Designing a minibinder against TsaE

How can a small protein hold on to a surface that mixes oily side chains with charged and polar groups? Covering hydrocarbon is generally favorable, but a polar group that loses its water needs a new partner. This site on the tRNA threonylcarbamoyladenosine biosynthesis protein TsaE, from Paracoccaceae, poses that problem, with leucines, alanines and prolines lying among glutamates, a glutamine and stretches of backbone.

The target sequence is: MSAAPFSRTVDLAGPEATDALAQLIEPLLRPGDVLLLDGPVGAGKSHFARALIRARHGAETEVPSPTFTLVQTYGADGDEIWHSDLYRLSQPDEIVELGLEDAFTTAIALVEWPDRLGSLTPEGALTLAFRSTRDGESRTVTLTGNAGWATRLKPLLETLP

The starting design, a helical minibinder of 63 residues, is: MDVEFVKRNFEAWMILLRHQGSLESMEKVAEEYLEFYRDNPELVEYFRRIFEKYRAKLLRERQ

Predicted complex (target, then binder):
């Protein structure tokens, strides 16, 4: 039962709910974890990433958008988060040149626009698919992962209604 | 013990569960935190105050 892959949709009414989710997920993460942040512009991907980075490295942490630099890193050896936004990725070779593939095994990686990874997509990643509701007032995120993630996120998944 | 982390984590639960509309889940989490940290009066007072804050918000929105 708990060994099966999972999918769970969470309502994120307003930005405070996104902050709360990031706060609750952050302590369950460890180096080598990859979170794929999928969704259209404005759906909450960058907000979630910023909240998670601040949860781990301090509320005062400046988290500028990595849209132009492709990657920003936070923290120090053994406790790094790599935040990437692959929207402007020119060629797949840049992923290797930026060191992002190595980060998939050594850091916590938050990847926006993950379709650009193609065949480099880690098989064991957790996917967060962000969507807005029709009224535009609320967002949802659907968490999708393998059986290992279902076990890892058990404190969250068992408490959510 | 990192008191500030515990406070932030408890409030995150209240926020998230309130947005799921689940008073029952909020009550369950609050009871677990109150029991686990029962020997810390500062945390007990904080959990009760924060629980009531978000309970009030949930009940207002259900109407």
């Amino acid at each position: 039962m708990s060994a099966a892959p999972f999918s769970r949709t969470v309502d994120l009414a307003g930005p405070e709910a996104t902050d709360a989710l990031a706060q609750l997920i952050e302590p369950l993460l460890r180096p080598g974890d990859v979170l794929l942040l999928d969704g259209p512009v404005g759906a909450g991907k960058s907000h979630f990433a910023r909240a998670l980075i601040r949860a781990r490295h301090g509320a005062e942490t400046e988290v500028p958008s990595p849209t132009f630099t492709l990657v920003q890193t936070y923290g120090a050896d053994g406790d790094e988060i790599w935040h990437s936004d692959l929207y402007r990725l020119s060629q797949p070779d840049e992923i290797v040149e930026l060191g992002l593939e190595d980060a998939f095994t050594t850091a916590i990686a938050l990847v926006e626009w993950p379709d650009r990874l193609g065949s480099l997509t880690p098989e064991g990643a957790l996917t967060l698919a962000f969507r807005s509701t029709r009224d535009g007032e609320s967002r949802t995120v659907t968490l999708t992962g393998n059986a290992g993630w279902a076990t890892r996120l058990k404190p969250l998944l068992e408490t959510l209604p | 013990m990192d008191v500030e982390f515990v406070k932030r984590n408890f409030e995150a639960w209240m926020i998230l569960l309130r947005h799921q509309g689940s008073l029952e889940s909020m009550e369950k989490v609050a009871e677990e935190y109150l029991e686990f940290y029962r020997d810390n009066p500062e945390l007990v007072e904080y959990f009760r105050r924060i629980f009531e804050k978000y309970r009030a918000k949930l009940l207002r929105e259900r109407q």

All structures and binding outcomes described here come from computation, and none is a measurement. Each mutant is made from and compared with the baseline, the best design so far, which at first is the starting design.

What does A12Q+L17Y do? In the binder's first helix, Ala12 rests against target Ala20, Gln23 and Leu24, while Leu17 meets target Thr159 and Leu160. The pair is predicted to diminish binding greatly. No reliable bound arrangement emerges, so there are no new contacts to read. Both replacements are larger and may crowd the interface, but their effects cannot be separated.

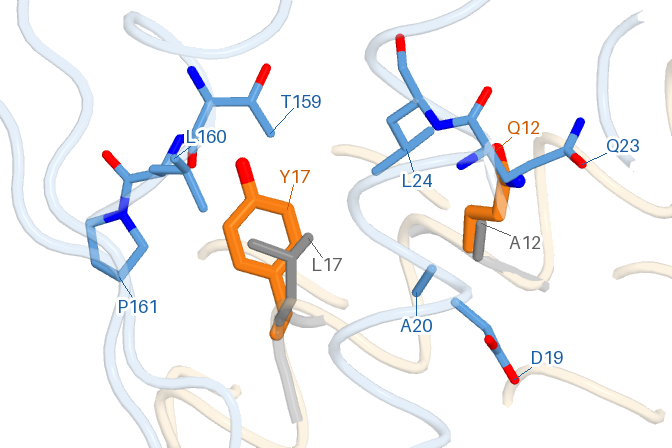
A12Q+L17Y is overlaid on the baseline pose near target Ala20, Gln23, Leu24, Thr159 and Leu160, with old side chains gray, new ones orange and target residues blue. Each close-up shows one of several predicted models, with close polar atoms joined by dashes; the text follows the consensus of the predictions, so the two can differ.

How does R8I+W13Y fare? On the same binder helix, Arg8 only grazes target Gln23, whereas Trp13 covers target Leu24, Leu156 and Thr159. This mutant underperforms badly in silico, and its placement is uncertain. Tyrosine offers less nonpolar surface than tryptophan and isoleucine removes a charge, so either change could be responsible.

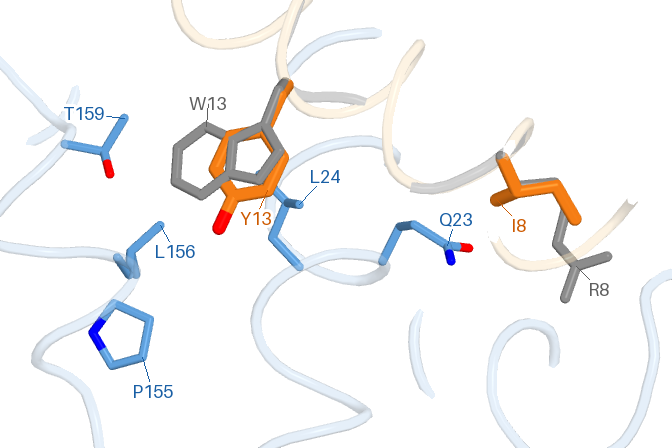
R8I+W13Y is laid onto the baseline pose beside target Gln23, Leu24, Leu156 and Thr159.

What about A12I alone, at the binder methyl group that faces target Ala20, Gln23 and Leu24? The predicted effect is strongly negative, with no dependable model of the complex. Isoleucine keeps the position nonpolar, which points to size or shape: a branched side chain probably does not fit where the helices approach closely.

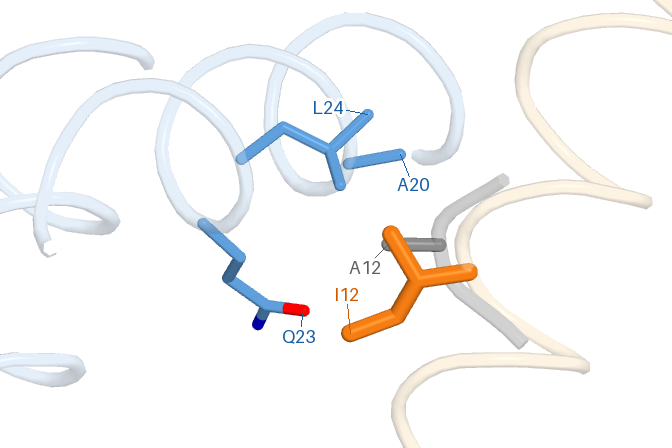
A12I is shown with target Ala20, Gln23 and Leu24.

What follows from R8F+S25G? Binder Arg8 skims target Gln23, and Ser25, in the binder's second helix, lightly brushes target Thr159 and Pro161. Together the mutations are expected to hurt severely, and the binder finds no convincing position. Glycine may loosen the helix, or phenylalanine may be ill suited to a polar edge.

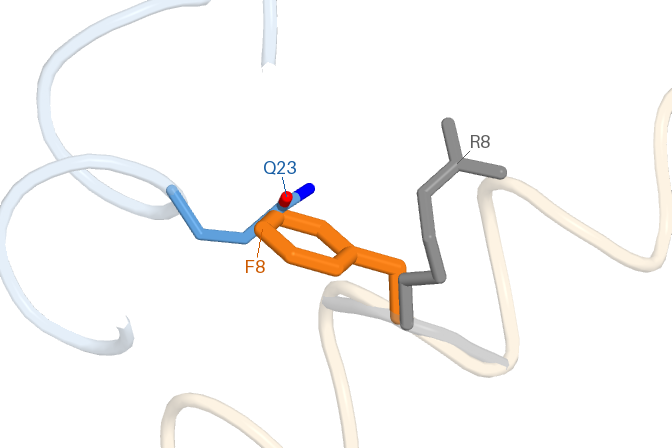
R8F is superimposed on the baseline pose next to target Gln23.

What does A12W do to the binder alanine's meeting with target Ala20, Gln23 and Leu24? It is predicted to diminish binding sharply, and the bound arrangement is unclear. Glutamine, isoleucine and tryptophan differ in chemistry but are all larger than alanine, so lack of room is the simplest inference.

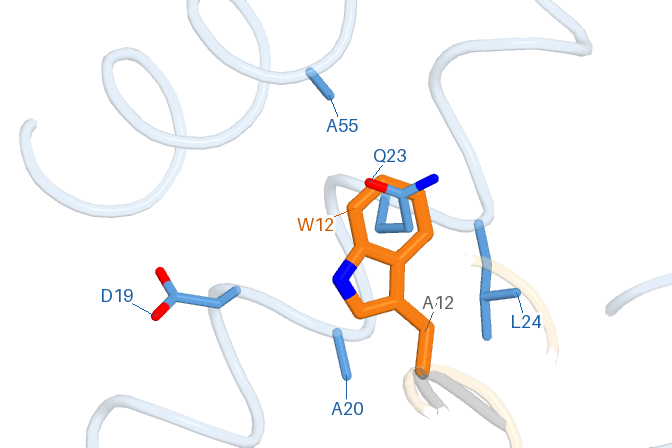
A12W is placed on the baseline pose among target Asp19, Ala20, Gln23, Leu24 and Ala55.

How does the complex respond to F5V? Phe5, early in the binder's first helix, lies against target Pro27. The mutation is predicted to destabilize the complex markedly, leaving its geometry unresolved. Aromatic faces pair well with proline rings, and valine is probably too short to replace that contact.

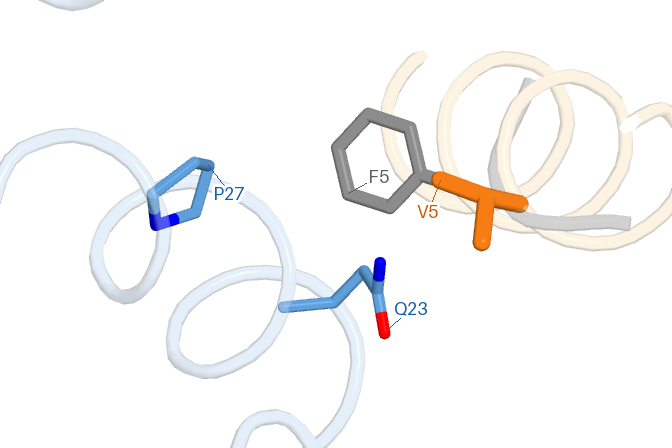
F5V is overlaid on the baseline pose near target Gln23 and Pro27.

What happens with L17H, where the binder's leucine touches target Thr159 and Leu160? The mutant underperforms in silico, though less drastically than the preceding ones. Its bound position is also uncertain. A polar imidazole is plausibly a poorer partner than leucine for this largely nonpolar patch.

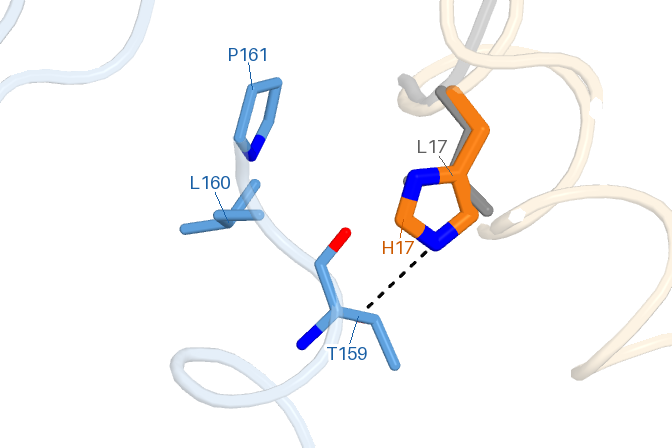
L17H appears beside target Thr159, Leu160 and Pro161.

Does I15Y+L17T help or hurt? Ile15, in the binder's first helix, leans on target Glu16 and Ala20, and binder Leu17 on target Thr159 and Leu160. The combination is expected to hurt a great deal and yields no trustworthy arrangement. Threonine, like histidine, makes position 17 more polar, but the bulky tyrosine could matter just as much.

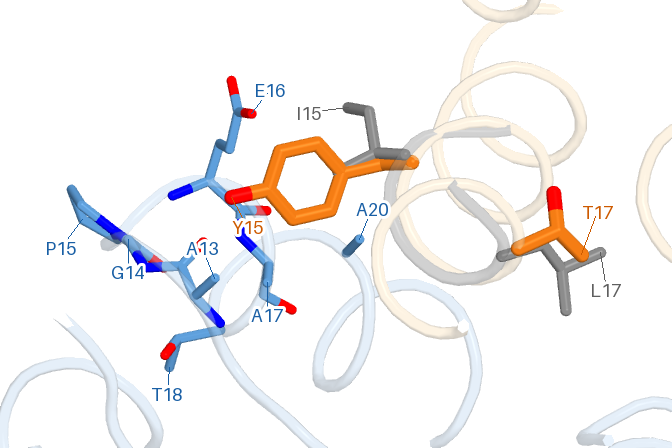
I15Y+L17T is laid onto the baseline pose, with target Glu16, Ala17 and Ala20 among the residues drawn.

What comes of S22A? Ser22 sits in the loop after the binder's first helix, against target Pro161. The mutation is predicted to boost binding, and this mutant becomes the baseline. Alanine keeps the same partner, so no new contact explains the gain. Perhaps a methyl group suits the proline's hydrocarbon ring better than a hydroxyl that prefers water.

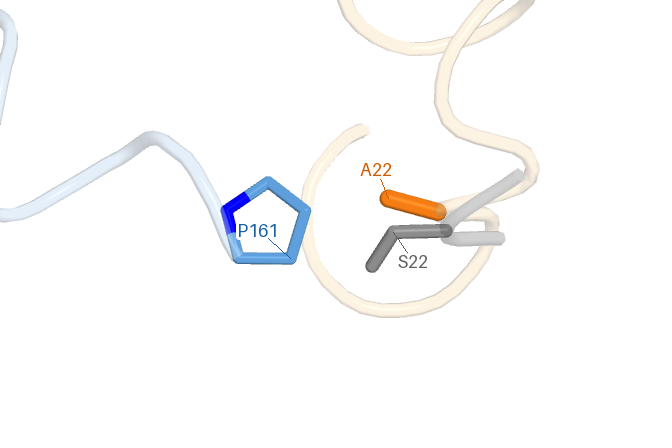
S22A is shown next to target Pro161.

How does N9T+F36E compare? Asn9, in the binder's first helix, just reaches target Gln23 and Leu24, while Phe36, in its second helix, has no lasting contact with the target. The mutant far outperforms the baseline in silico, so both mutations are carried forward with S22A. Thr9 only grazes target Leu24, and Glu36 finds no steady partner on the target. Nearby, binder Arg8 settles against target Gln23 as binder Ala12 lets go of it. These small shifts do not explain so large a gain, and neither mutation can be credited alone.

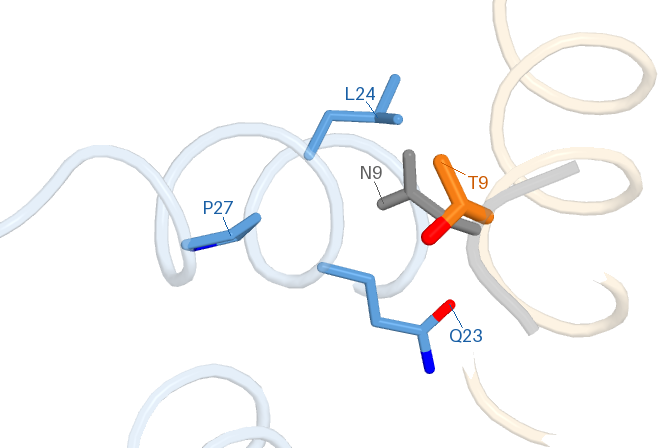
N9T appears with target Gln23, Leu24 and Pro27.

What is the effect of L16Y? In the baseline, Leu16 of the binder's first helix nestles among target Leu21, Leu24 and Leu160. The change is predicted to destabilize the complex severely. Tyrosine keeps those partners and adds target Val10 and Leu156, while binder Arg8 and Ser25 gain hydrogen bonds to the backbone of target Ala55 and Thr159, respectively. However, binder Leu17 loses target Leu160, and binder Gln20 loses target Pro161. A large ring with a hydroxyl probably fits poorly among leucines and displaces its neighbors, so added contacts need not mean a better design.

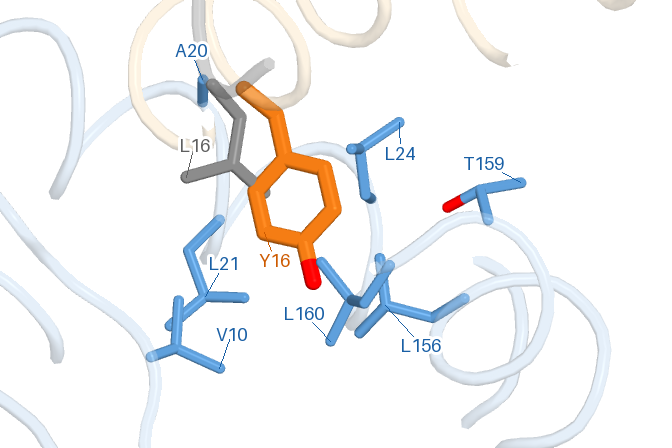
L16Y is shown among target Val10, Leu21, Leu24, Leu156 and Leu160.

What about A22F, at the binder loop alanine that rests on target Pro161? The predicted effect is negative. Phenylalanine still meets the proline, but binder Leu17 comes away from target Thr159 and Leu160. Taken with the serine result, this suggests that position 22 is best both small and nonpolar.

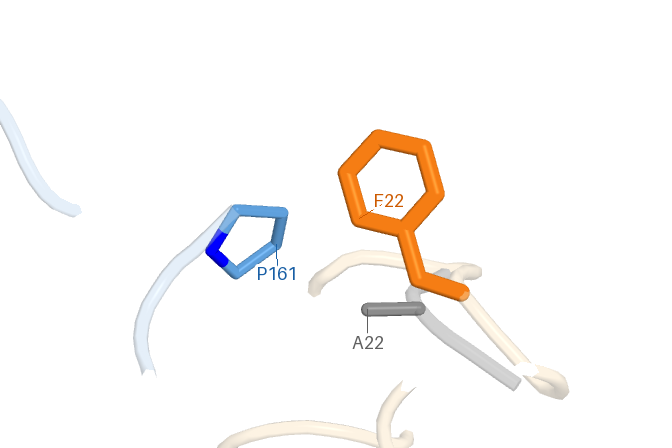
A22F is drawn beside target Pro161.

How does H19Y fare? Near the end of the binder's first helix, His19 lies against target Ala13, Glu16 and Ala17 and forms a hydrogen bond with that glutamate. The mutation is expected to help, and it joins the baseline. Tyrosine preserves these contacts, including the hydrogen bond, and extends to target Gly14, while binder Leu16 now reaches target Val10. The larger ring probably covers these small target residues more fully without giving up its polar partner.

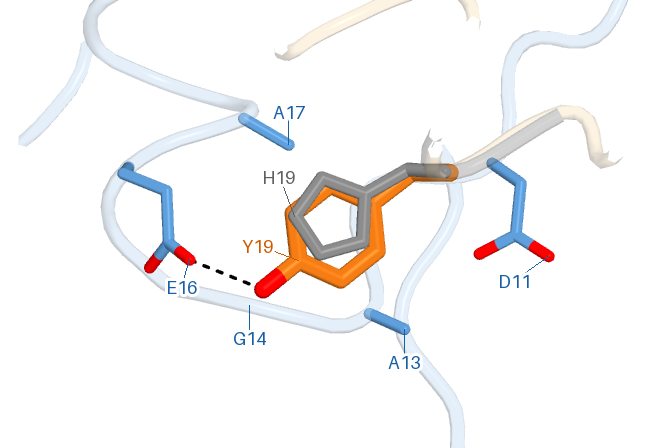
H19Y is shown with target Ala13, Gly14, Glu16 and Ala17.

What happens with Q20S? Gln20, the next residue in that binder helix, forms a hydrogen bond to the backbone of target Asp11 and rests against both Asp11 and Pro161 of the target. This mutant underperforms by a wide margin in silico. Serine retains only the proline contact, and binder Leu16 slips off target Leu24. Although serine can form hydrogen bonds, it seems too short to reach this backbone.

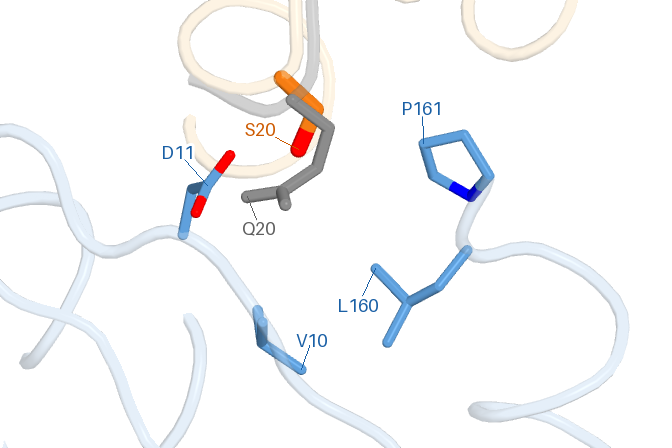
Q20S appears near target Val10, Asp11, Leu160 and Pro161.

What does Y46F do? Tyr46 belongs to the binder's third helix and makes no sustained contact with the target. Predicted binding is essentially unchanged, and the baseline keeps its tyrosine. Phenylalanine does not engage the target either, which is probably why the hydroxyl matters so little.

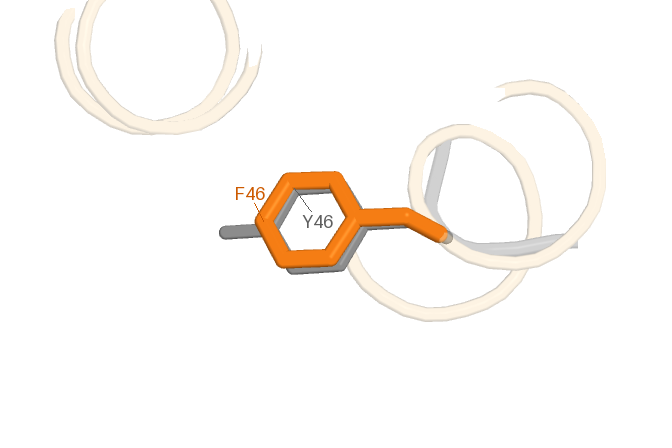
Y46F is shown with no target residue close enough to be drawn.

What follows from R18E+Q20A? In the binder's first helix, Arg18 forms a salt bridge with target Glu16, while Gln20 bonds to the backbone of target Asp11 and touches target Pro161. The pair is predicted to diminish binding greatly. Glu18 has no steady target partner, and Ala20 keeps only the proline. Binder Tyr19 also loses target Gly14 and its hydrogen bond to target Glu16, and binder Leu16 loses target Val10. Gains elsewhere do not compensate: target Gln23 forms a hydrogen bond with binder Thr9 and touches binder Ala12, and binder Trp13 reaches target Leu160. Repulsion between glutamates and the missing backbone bond are both plausible causes, but their shares are unknown.

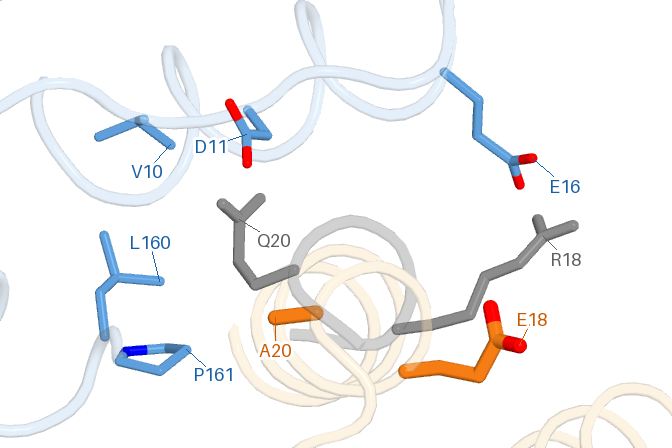
R18E+Q20A is shown with target Asp11, Glu16 and Pro161.

The best design overall carries N9T+H19Y+S22A+F36E. It far outperforms the starting design in silico, and its interface is modelled with confidence.

Its sequence is: MDVEFVKRTFEAWMILLRYQGALESMEKVAEEYLEEYRDNPELVEYFRRIFEKYRAKLLRERQ

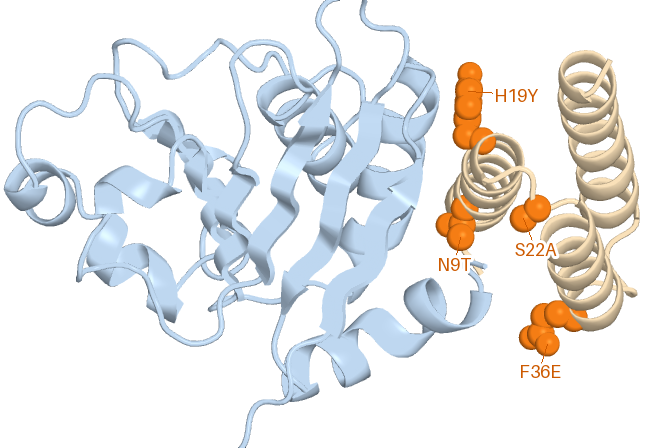
The whole final complex is shown with the target pale blue, the binder pale orange and the side chains of N9T+H19Y+S22A+F36E as orange spheres.

What, then, does this target want from a binder? The predictions favor an interface carried by one helix and the loop after it, with a nonpolar face of well matched sizes. Binder Phe5 lays an aromatic ring on target Pro27, and binder Trp13 spreads over target Leu24, Pro155, Leu156 and Thr159. Binder Leu16 fits among target Val10, Leu21, Leu24 and Leu160, flanked by binder Ile15 on target Glu16 and Ala20 and binder Leu17 on target Thr159 and Leu160. Alanine is favored at binder position 12, against target Ala20 and Leu24, and at position 22, against target Pro161.

Around that face, the predictions favor polar side chains long enough to reach their partners. Binder Arg18 and Tyr19 engage target Glu16 through a salt bridge and a hydrogen bond, while binder Gln20 and Arg8 bond to the backbone of target Asp11 and Ala55, respectively. Thr9 and Glu36 in the binder are supported only as a pair, and the evidence for positions 8, 13, 15 and 18 also comes from combined mutations. The models argue against bulk at binder positions 12 and 22, tyrosine at 16, polar residues at 17, shorter side chains at 5 and 20, and probably a negative charge facing target Glu16.